The target is nitrogen regulatory protein P-II: MKLMVFILNKVEVLEDLLREFNTAGIHGATILTSTGMARALHGNDEESPLFGSLRALLDPGREENRTLLLVLRDEQVHAAVSVIQGVVGDLNKPDTGIVFTLPIDLVEGVRK

The starting binder is a nanobody, numbered sequentially along its chain: EVQLVESGGGLVQAGGSLRLSCVASGITELSPYMAWYRQPPGNERDWVATIVREYIDYADSVKGRFTVSRDNAKNTLYLQMNSLEPEDTATYYCWDGKRDIWGQGTLVTVSS

This is the structural model for those sequences.
């Protein structure tokens, strides 16, 4: 089993991504709201701090991304990566995201 | 009821070509997500290629030599294998990622 972590910067495609995961037989993902360091430090290219604070109040999701956690069988890993690239495009391009996997030593509570 | 049957394997000389077919029965259309895997003798199963709708990705070892295509009217997924090398010797499996079903495999042997 692998833990896949996908940091999705292109949050507007989240619903499409989840539908495509389901089509590929990937039926479970935990979705966290998250913020990258660069966006937290330089996300507002504003004239004053007041405008940055006001923008955050009016559009609180503007500077956030999504972190998806997936528990996958080894044969599903390339499947999941292919789904991601099919929906969001080339991950090497700026402001798309990053995906990686870690081996899981023990997992419980996963439906078979 | 739903079954995948691979065919087209055989013995071929290095540098030769083969076209594998994966016919799906018991369904009205192919899964939007399918893949090819191969298992070399005495080794673990390796990923070859994934197709998600129209997006296709290949393992580095086969990129440029192998081509995946599908014919939805025939419920058939194809793997065109060109410039075959002895290390391509394996049993090739078709996988429906949505239904989590495998074909029984077709053996490809590439002799030097």
């Amino acid at each position: 089993m692998k833990l896949m972590v996908f940091i999705l910067n292109k949050v507007e495609v989240l619903e499409d991504l989840l539908r495509e995961f389901n089509t590929a037989g990937i039926h479970g993902a935990t979705i966290l709201t998250s913020t990258g360091m660069a966006r937290a430090l330089h996300g507002n290219d504003e004239e004053s701090p007041l405008f940055g604070s006001l923008r955050a109040l009016l559009d609180p999701g503007r500077e956030e991304n999504r972190t998806l956690l997936l528990v996958l069988r080894d044969e599903q890993v390339h499947a999941a990566v292919s789904v991601i690239q099919g929906v969001v495009g080339d991950l090497n391009k700026p402001d798309t995201g990053i995906v990686f996997t870690l081996p899981i030593d023990l997992v419980e509570g996963v439906r078979k | 009821e739903v079954q995948l049957v691979e065919s087209g394997g055989g013995l071929v000389q290095a540098g030769g070509s083969l076209r594998l077919s994966c016919v799906a029965s018991g369904i009205t259309e192919l899964s939007p997500y399918m893949a090819w895997y191969r298992q070399p003798p005495g080794n673990e199963r390796d990923w070859v290629a994934t197709i998600v709708r129209e997006y296709i990705d290949y393992a580095d070892s086969v990129k440029g030599r192998f081509t995946v295509s599908r014919d939805n009217a025939k419920n058939t997924l194809y793997l065109q294998m060109n410039s075959l090398e002895p290390e391509d010797t394996a049993t090739y499996y078709c996988w429906d990622g949505k239904r989590d079903i495998w074909g029984q495999g077709t053996l490809v042997t590439v002799s030097s």

None of these binders has been made or assayed, so every structure and outcome is a prediction.

## Variant 1

What does R53→V, in the binder's CDR2, do to the starting design?

Prediction: It scores below the starting design, which is kept. R53 lies against the target's helical E20 and forms a salt bridge with it. Valine is short and uncharged, so losing that pairing is the likely cause, although the variant cannot be placed reliably on the target.

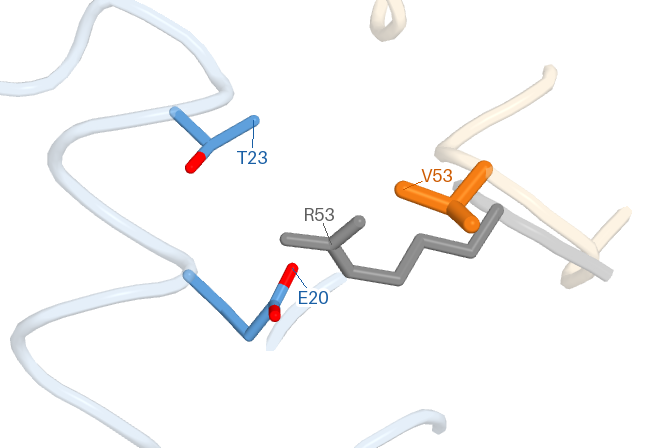
R53→V near target E20 and T23, with the old side chain gray, the new one orange and target residues blue. Only one of the repeated predictions is pictured each time, with dashes for its possible hydrogen bonds; the description keeps to bonds found in a majority of the models.

## Variant 2

How does the binder fare with Y33→R/Y55→H, in CDR1 and CDR2?

Prediction: The pair scores below the starting design and is dropped. Y33 rests on target A24 and A79 and hydrogen bonds to the A79 backbone, while Y55 covers target S82, Q85 and G86 and bonds to Q85. The new binding geometry is uncertain, and neither edit can be blamed alone.

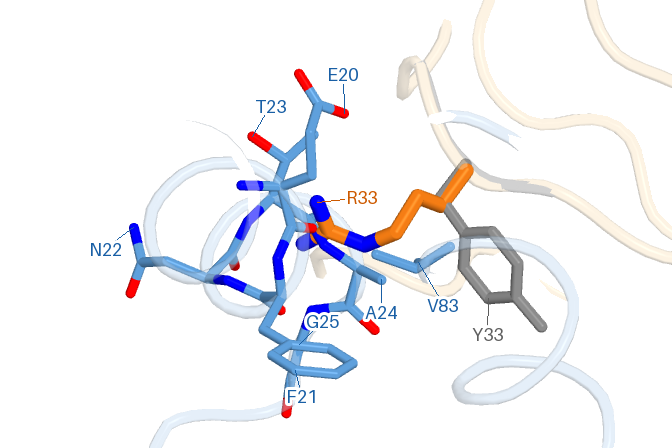
Y33→R, laid onto the earlier design's pose, near target E20, T23, A24 and V83.

## Variant 3

What follows from Y55→F/D57→P, both in CDR2?

Prediction: This variant scores above the starting design and becomes the best design so far. F55 gives up tyrosine's hydrogen bond to target Q85 but keeps a ring against Q85 and G86. P57 settles against target S82, which D57 only grazed. Less polar side chains, or the removal of a negative charge, may suit this helix, but the two edits share the credit.

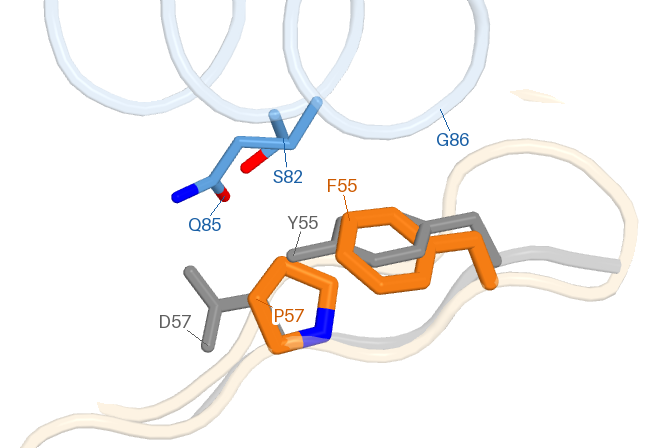
Y55→F/D57→P beside target S82, Q85 and G86.

## Variant 4

What if the same positions receive F55→Y/P57→N?

Prediction: The result scores below the best design so far, so F55 and P57 stay. They lie along target S82, Q85 and G86, whereas their replacements have no dependable placement. Both edits add polarity, and their effects cannot be separated.

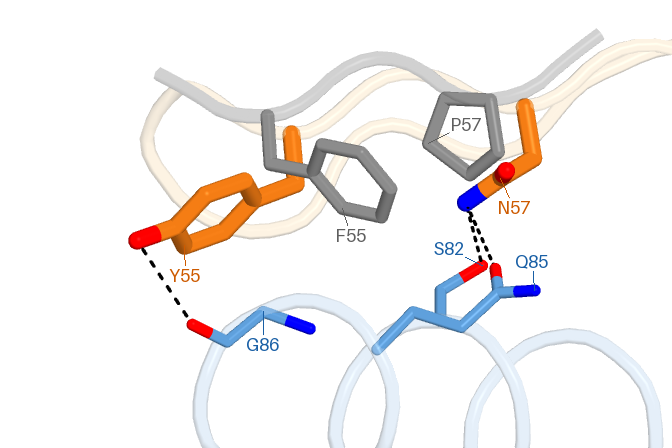
F55→Y/P57→N beside target S82, Q85 and G86.

## Variant 5

How does P57→R compare?

Prediction: Arginine scores above proline and is carried forward. P57 meets only target S82, while R57 lies against V81 and S82 and hydrogen bonds to S82 and the H78 backbone. The binder's T50 loses its own bond to S82. A long side chain tipped with hydrogen bond donors probably engages enough of the helix to repay that loss.

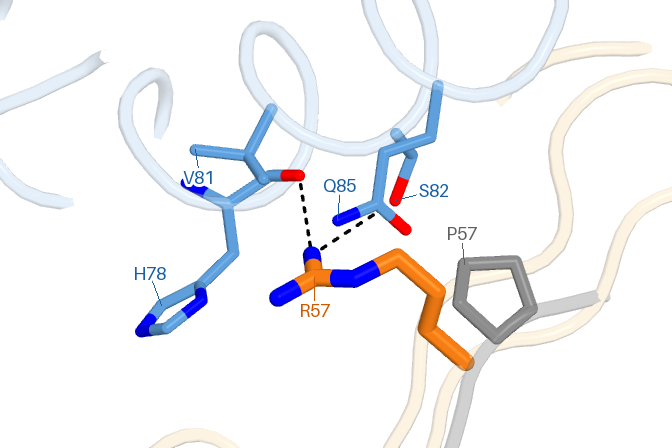
P57→R with target H78, V81, S82 and Q85.

## Variant 6

What is the effect of S31→T in CDR1?

Prediction: It scores about level with the best design so far, and S31 stays. Neither side chain makes lasting contact with the target, which probably explains why an extra methyl matters little. The binder's Y33 loses contact with target V83 at no evident cost.

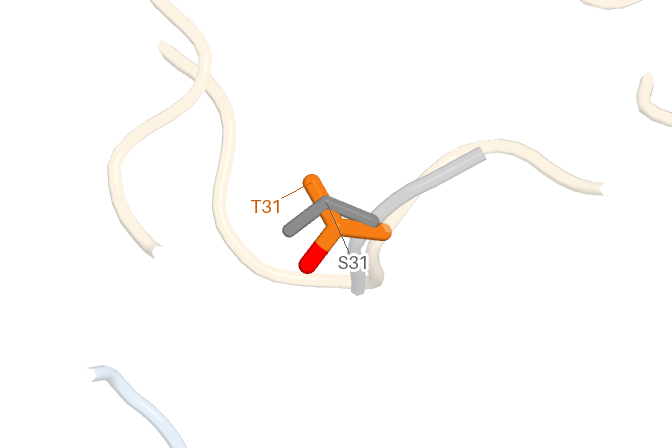
S31→T, with no target residue close enough to draw.

## Variant 7

Where does V52→T/R57→H, in CDR2, leave the design?

Prediction: It scores far below the best design so far and is set aside. V52 sits against target S82 and V83, near the hydrogen bonds made by the binder's R57. Threonine puts a hydroxyl in place of a methyl, and histidine lacks arginine's reach. Either could disturb the fit, but no trustworthy complex emerges to show how.

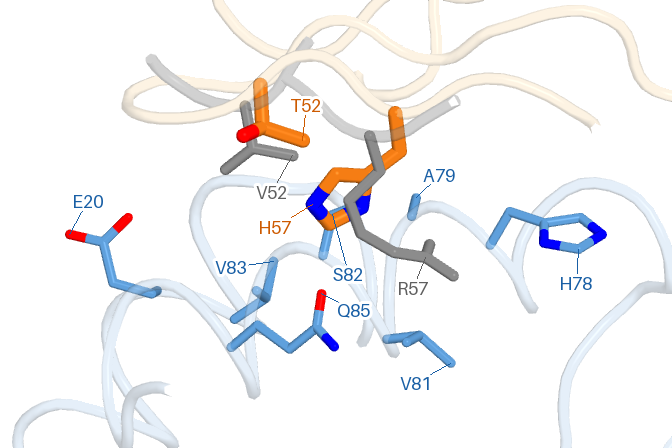
V52→T/R57→H near target H78, V81, S82 and V83.

## Variant 8

What happens with Y33→K in CDR1?

Prediction: Lysine scores far below tyrosine, which is retained. In the best design so far, Y33 hydrogen bonds to target E20 and lies against E20, T23, A24 and V83. The variant's position on the target is unresolved, but a thin, charged chain plausibly cannot replace a broad ring on this partly nonpolar surface.

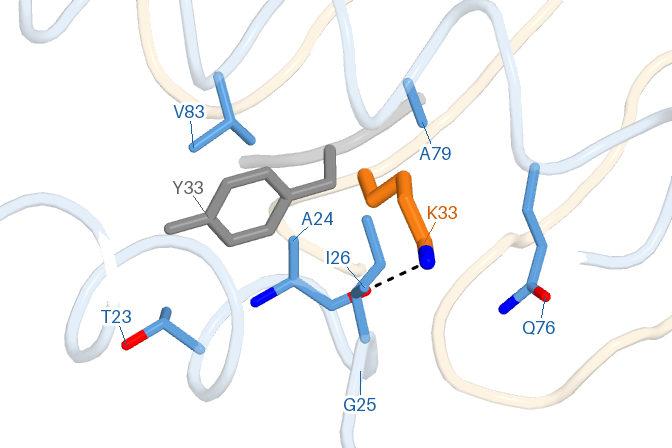
Y33→K near target T23, A24, A79 and V83.

## Variant 9

How does the design respond to W95→G/D100→Y in CDR3?

Prediction: The variant scores far below the best design so far, and neither edit is kept. W95 covers target E75, Q76 and A79, and D100 forms a salt bridge with target R73, though it also sits near the like-charged E75. The edits remove both a large ring and a charge partner, leaving no reliable arrangement. Either loss could be responsible.

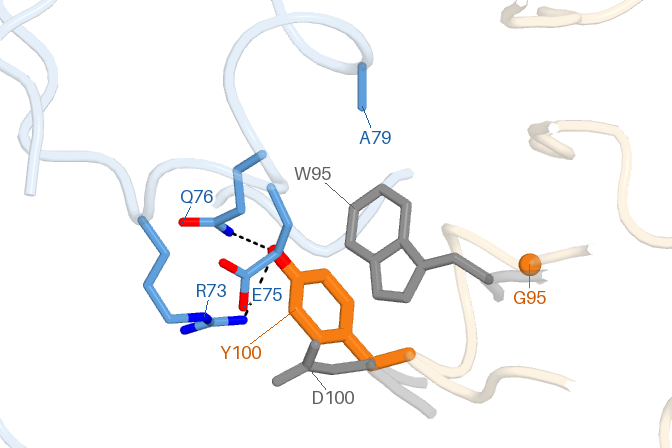
W95→G/D100→Y with target R73, E75, Q76 and A79.

## Variant 10

What does exchanging one positive side chain for another, R57→K, do?

Prediction: Lysine scores below arginine, so R57 remains. K57 lies against target Q85, giving up the contacts with V81 and S82 and the hydrogen bonds to H78 and S82. The binder's Y33 also stops resting on target E20. Positive charge alone therefore seems insufficient at position 57.

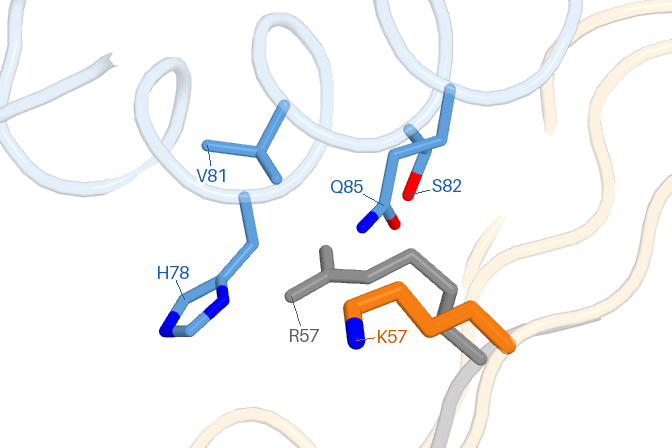
R57→K with target H78, V81, S82 and Q85.

## Variant 11

How does R53→L, in CDR2, turn out?

Prediction: This edit scores far below the best design so far and is discarded. Leucine only brushes target E20, where arginine makes a salt bridge, and the binder's Y33 loses its packing against E20 too. As with valine, the likely problem is a nonpolar group that offers the carboxylate no partner.

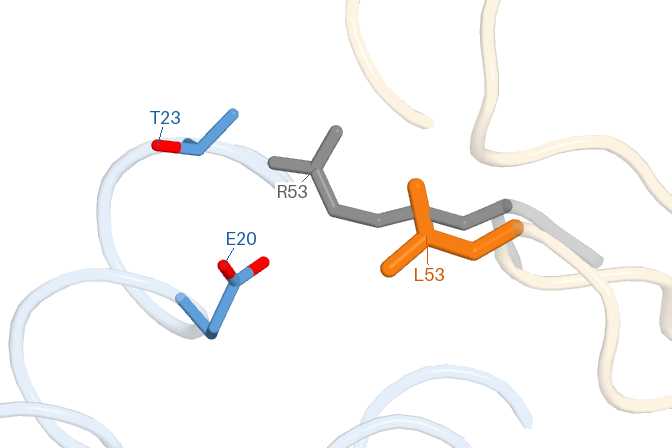
R53→L near target E20 and T23.

## Variant 12

What comes of G97→F in CDR3?

Prediction: The variant scores far above the best design so far and takes its place. G97 only skims target A24 and G25, whereas F97 rests on A79. The binder's neighboring K98 gains a hydrogen bond to the target's T23 backbone and contact with A24.

Elsewhere, binder Y33 leaves target V83, binder W95 leaves target A79, and binder D100 is no longer close to the like-charged target E75. The ring probably covers a small nonpolar patch while helping the loop settle more favorably.

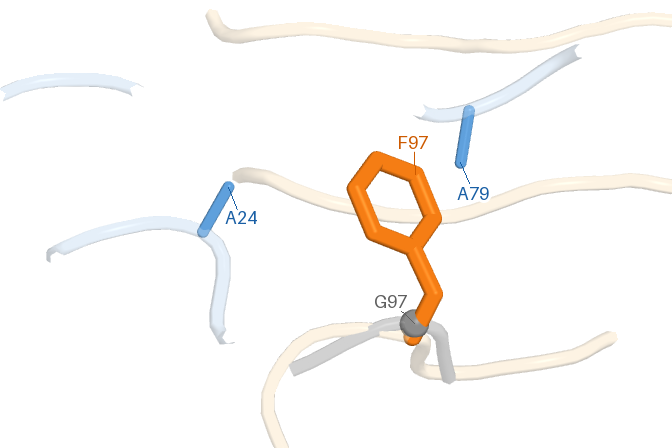
G97→F with target A24 and A79.

## Variant 13

What is the outcome of E54→D/R57→N in CDR2?

Prediction: The pair scores about even with the best design so far and is not adopted. Neither acid at position 54 holds a steady target contact. N57 lacks arginine's contacts with target H78 and V81 but hydrogen bonds to S82 and Q85, which may compensate.

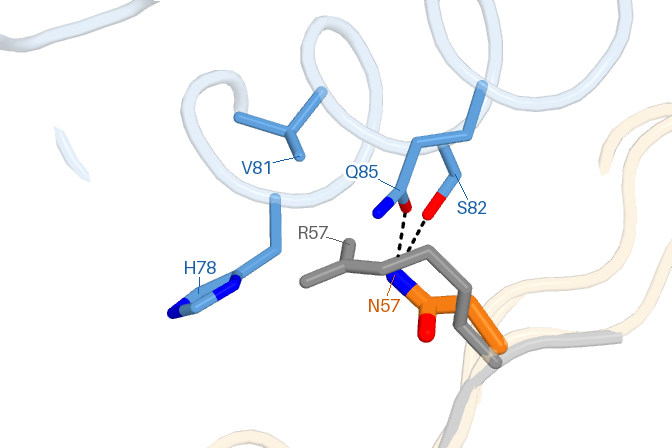
R57→N with target H78, V81, S82 and Q85.

## Variant 14

How does F97→L, in CDR3, compare?

Prediction: Leucine scores below phenylalanine, and F97 stays. L97 still meets target A79, but the binder's K98 loses its bond to the target's T23 backbone, and binder Y33 and R53 lose their packing against target E20. The larger, flat ring may help position the surrounding residues in a way that leucine does not.

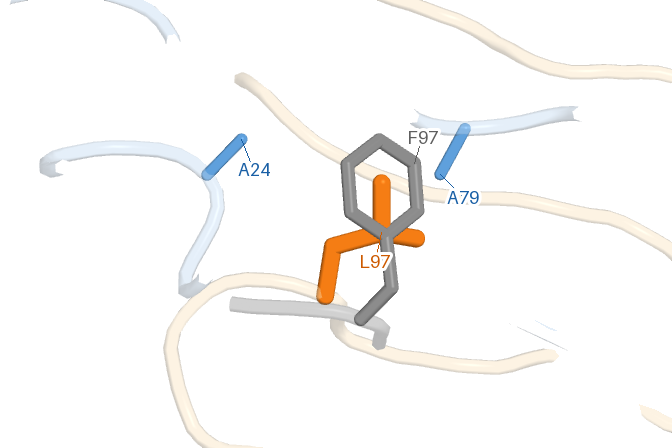
F97→L with target A24 and A79.

## Variant 15

What happens with R53→K in CDR2?

Prediction: The two score about the same, so R53 is kept. Lysine loses arginine's close packing on target E20 but preserves the salt bridge. Taken with valine and leucine, this suggests that positive charge is the main requirement here.

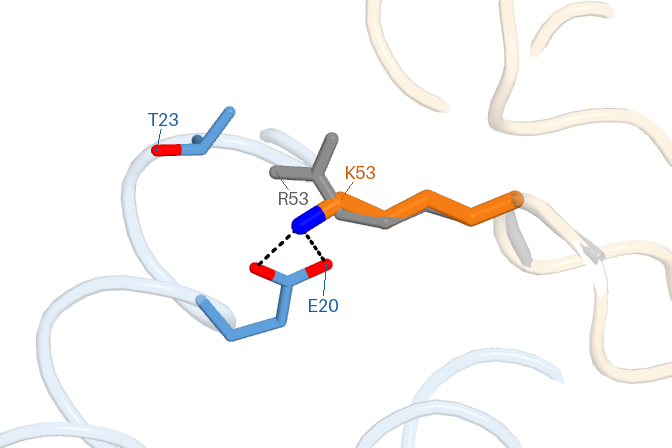
R53→K near target E20 and T23.

## Variant 16

What does Y33→S/V52→I do across CDR1 and CDR2?

Prediction: It scores below the best design so far and is dropped. I52 keeps valine's contacts with target S82 and V83, but S33 hardly reaches T23 and A24 and loses E20 altogether. Binder R53 loses packing on target E20, and binder K98 trades its bond to the target's T23 backbone for simple contact, while binder F97 gains target A24. The contacts point toward the missing ring, though this pair alone cannot establish that.

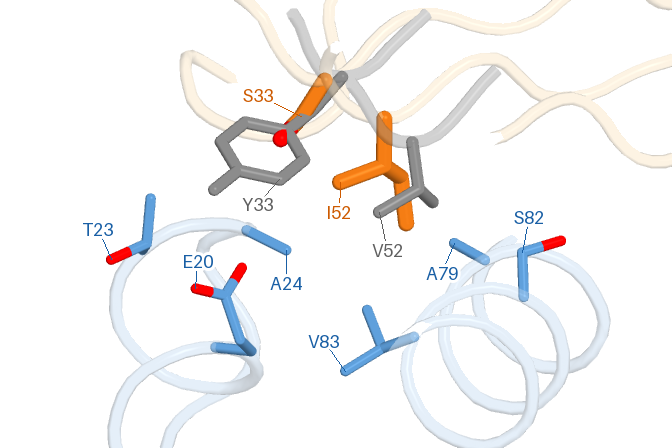
Y33→S/V52→I near target E20, T23, A24, S82 and V83.

## Variant 17

How does the binder fare with T50→S/R57→K in CDR2?

Prediction: This variant scores on a par with the best design so far, which is unchanged. S50 hydrogen bonds to target S82, where T50 simply rests against it. K57 exchanges arginine's contacts for packing and a hydrogen bond at target Q85. These bonds may offset the cost seen with lysine alone, but the binder has also gained F97 since then, so S50 cannot take sole credit.

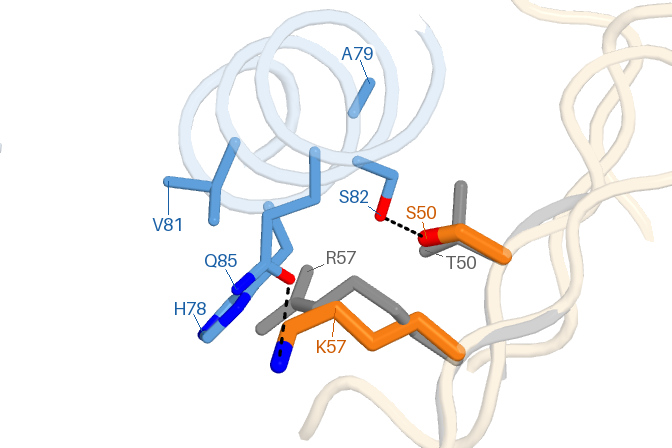
T50→S/R57→K near target H78, V81, S82 and Q85.

## Variant 18

What does Y33→S do by itself?

Prediction: Serine scores below tyrosine, so Y33 stays. S33 touches only target A24, losing T23 and the hydrogen bond to E20. Binder R53 also loses packing on target E20, and binder K98 loses its hold on target T23 and A24, although binder F97 picks up A24. The edit is costly even without I52, probably because the ring both covers the helix and supports neighboring contacts.

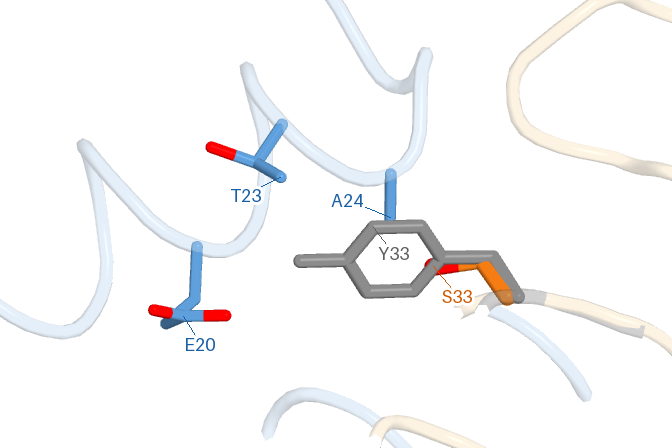
Y33→S with target E20, T23 and A24.

## Variant 19

Where does R57→S, in CDR2, leave the design?

Prediction: It scores about level with the best design so far, and R57 is retained. Serine keeps only the hydrogen bond to target S82. Arginine, asparagine and serine all make that bond, suggesting that it matters more in this design than reaching target H78 and V81.

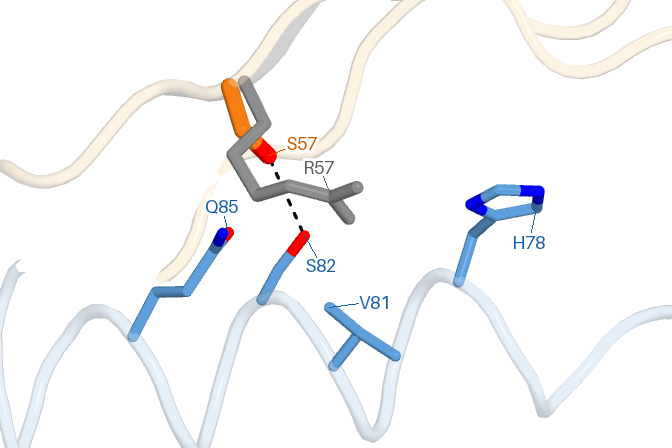
R57→S with target H78, V81, S82 and Q85.

## What the predictions favor

The best design overall is variant 12, which carries Y55→F/D57→R/G97→F. It scores far above the starting design, and its interface is predicted with confidence.

Its sequence is: EVQLVESGGGLVQAGGSLRLSCVASGITELSPYMAWYRQPPGNERDWVATIVREFIRYADSVKGRFTVSRDNAKNTLYLQMNSLEPEDTATYYCWDFKRDIWGQGTLVTVSS

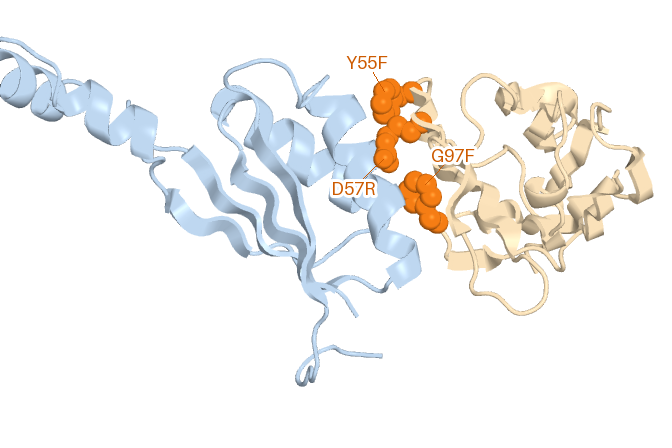
The final complex, with the target pale blue, the binder pale orange and the side chains that differ from the start as orange spheres.

Against the target helix bearing E20, T23 and A24, the predictions favor tyrosine at binder position 33 and a positive side chain, arginine or lysine, at 53. Phenylalanine at 97 gives the largest predicted gain, covering target A79 while the binder's K98 bonds to the target's T23 backbone.

Along target H78 to G86, they favor a binder with nonpolar V52 and F55, although neither is tested alone, and a residue at 57 that hydrogen bonds to target S82. Arginine serves there, and serine does about as well with F97 present. Binder W95 covers target E75 and Q76, and binder D100 pairs with target R73. The unedited framework completes the interface, with Y37 and W102 on target E75 and W47 on target H78.

The predictions disfavor valine or leucine at binder position 53, serine or lysine at 33, glycine or leucine at 97, and lysine as a lone edit at 57. They also weigh heavily against V52→T/R57→H and W95→G/D100→Y, without revealing which edit in each pair is responsible.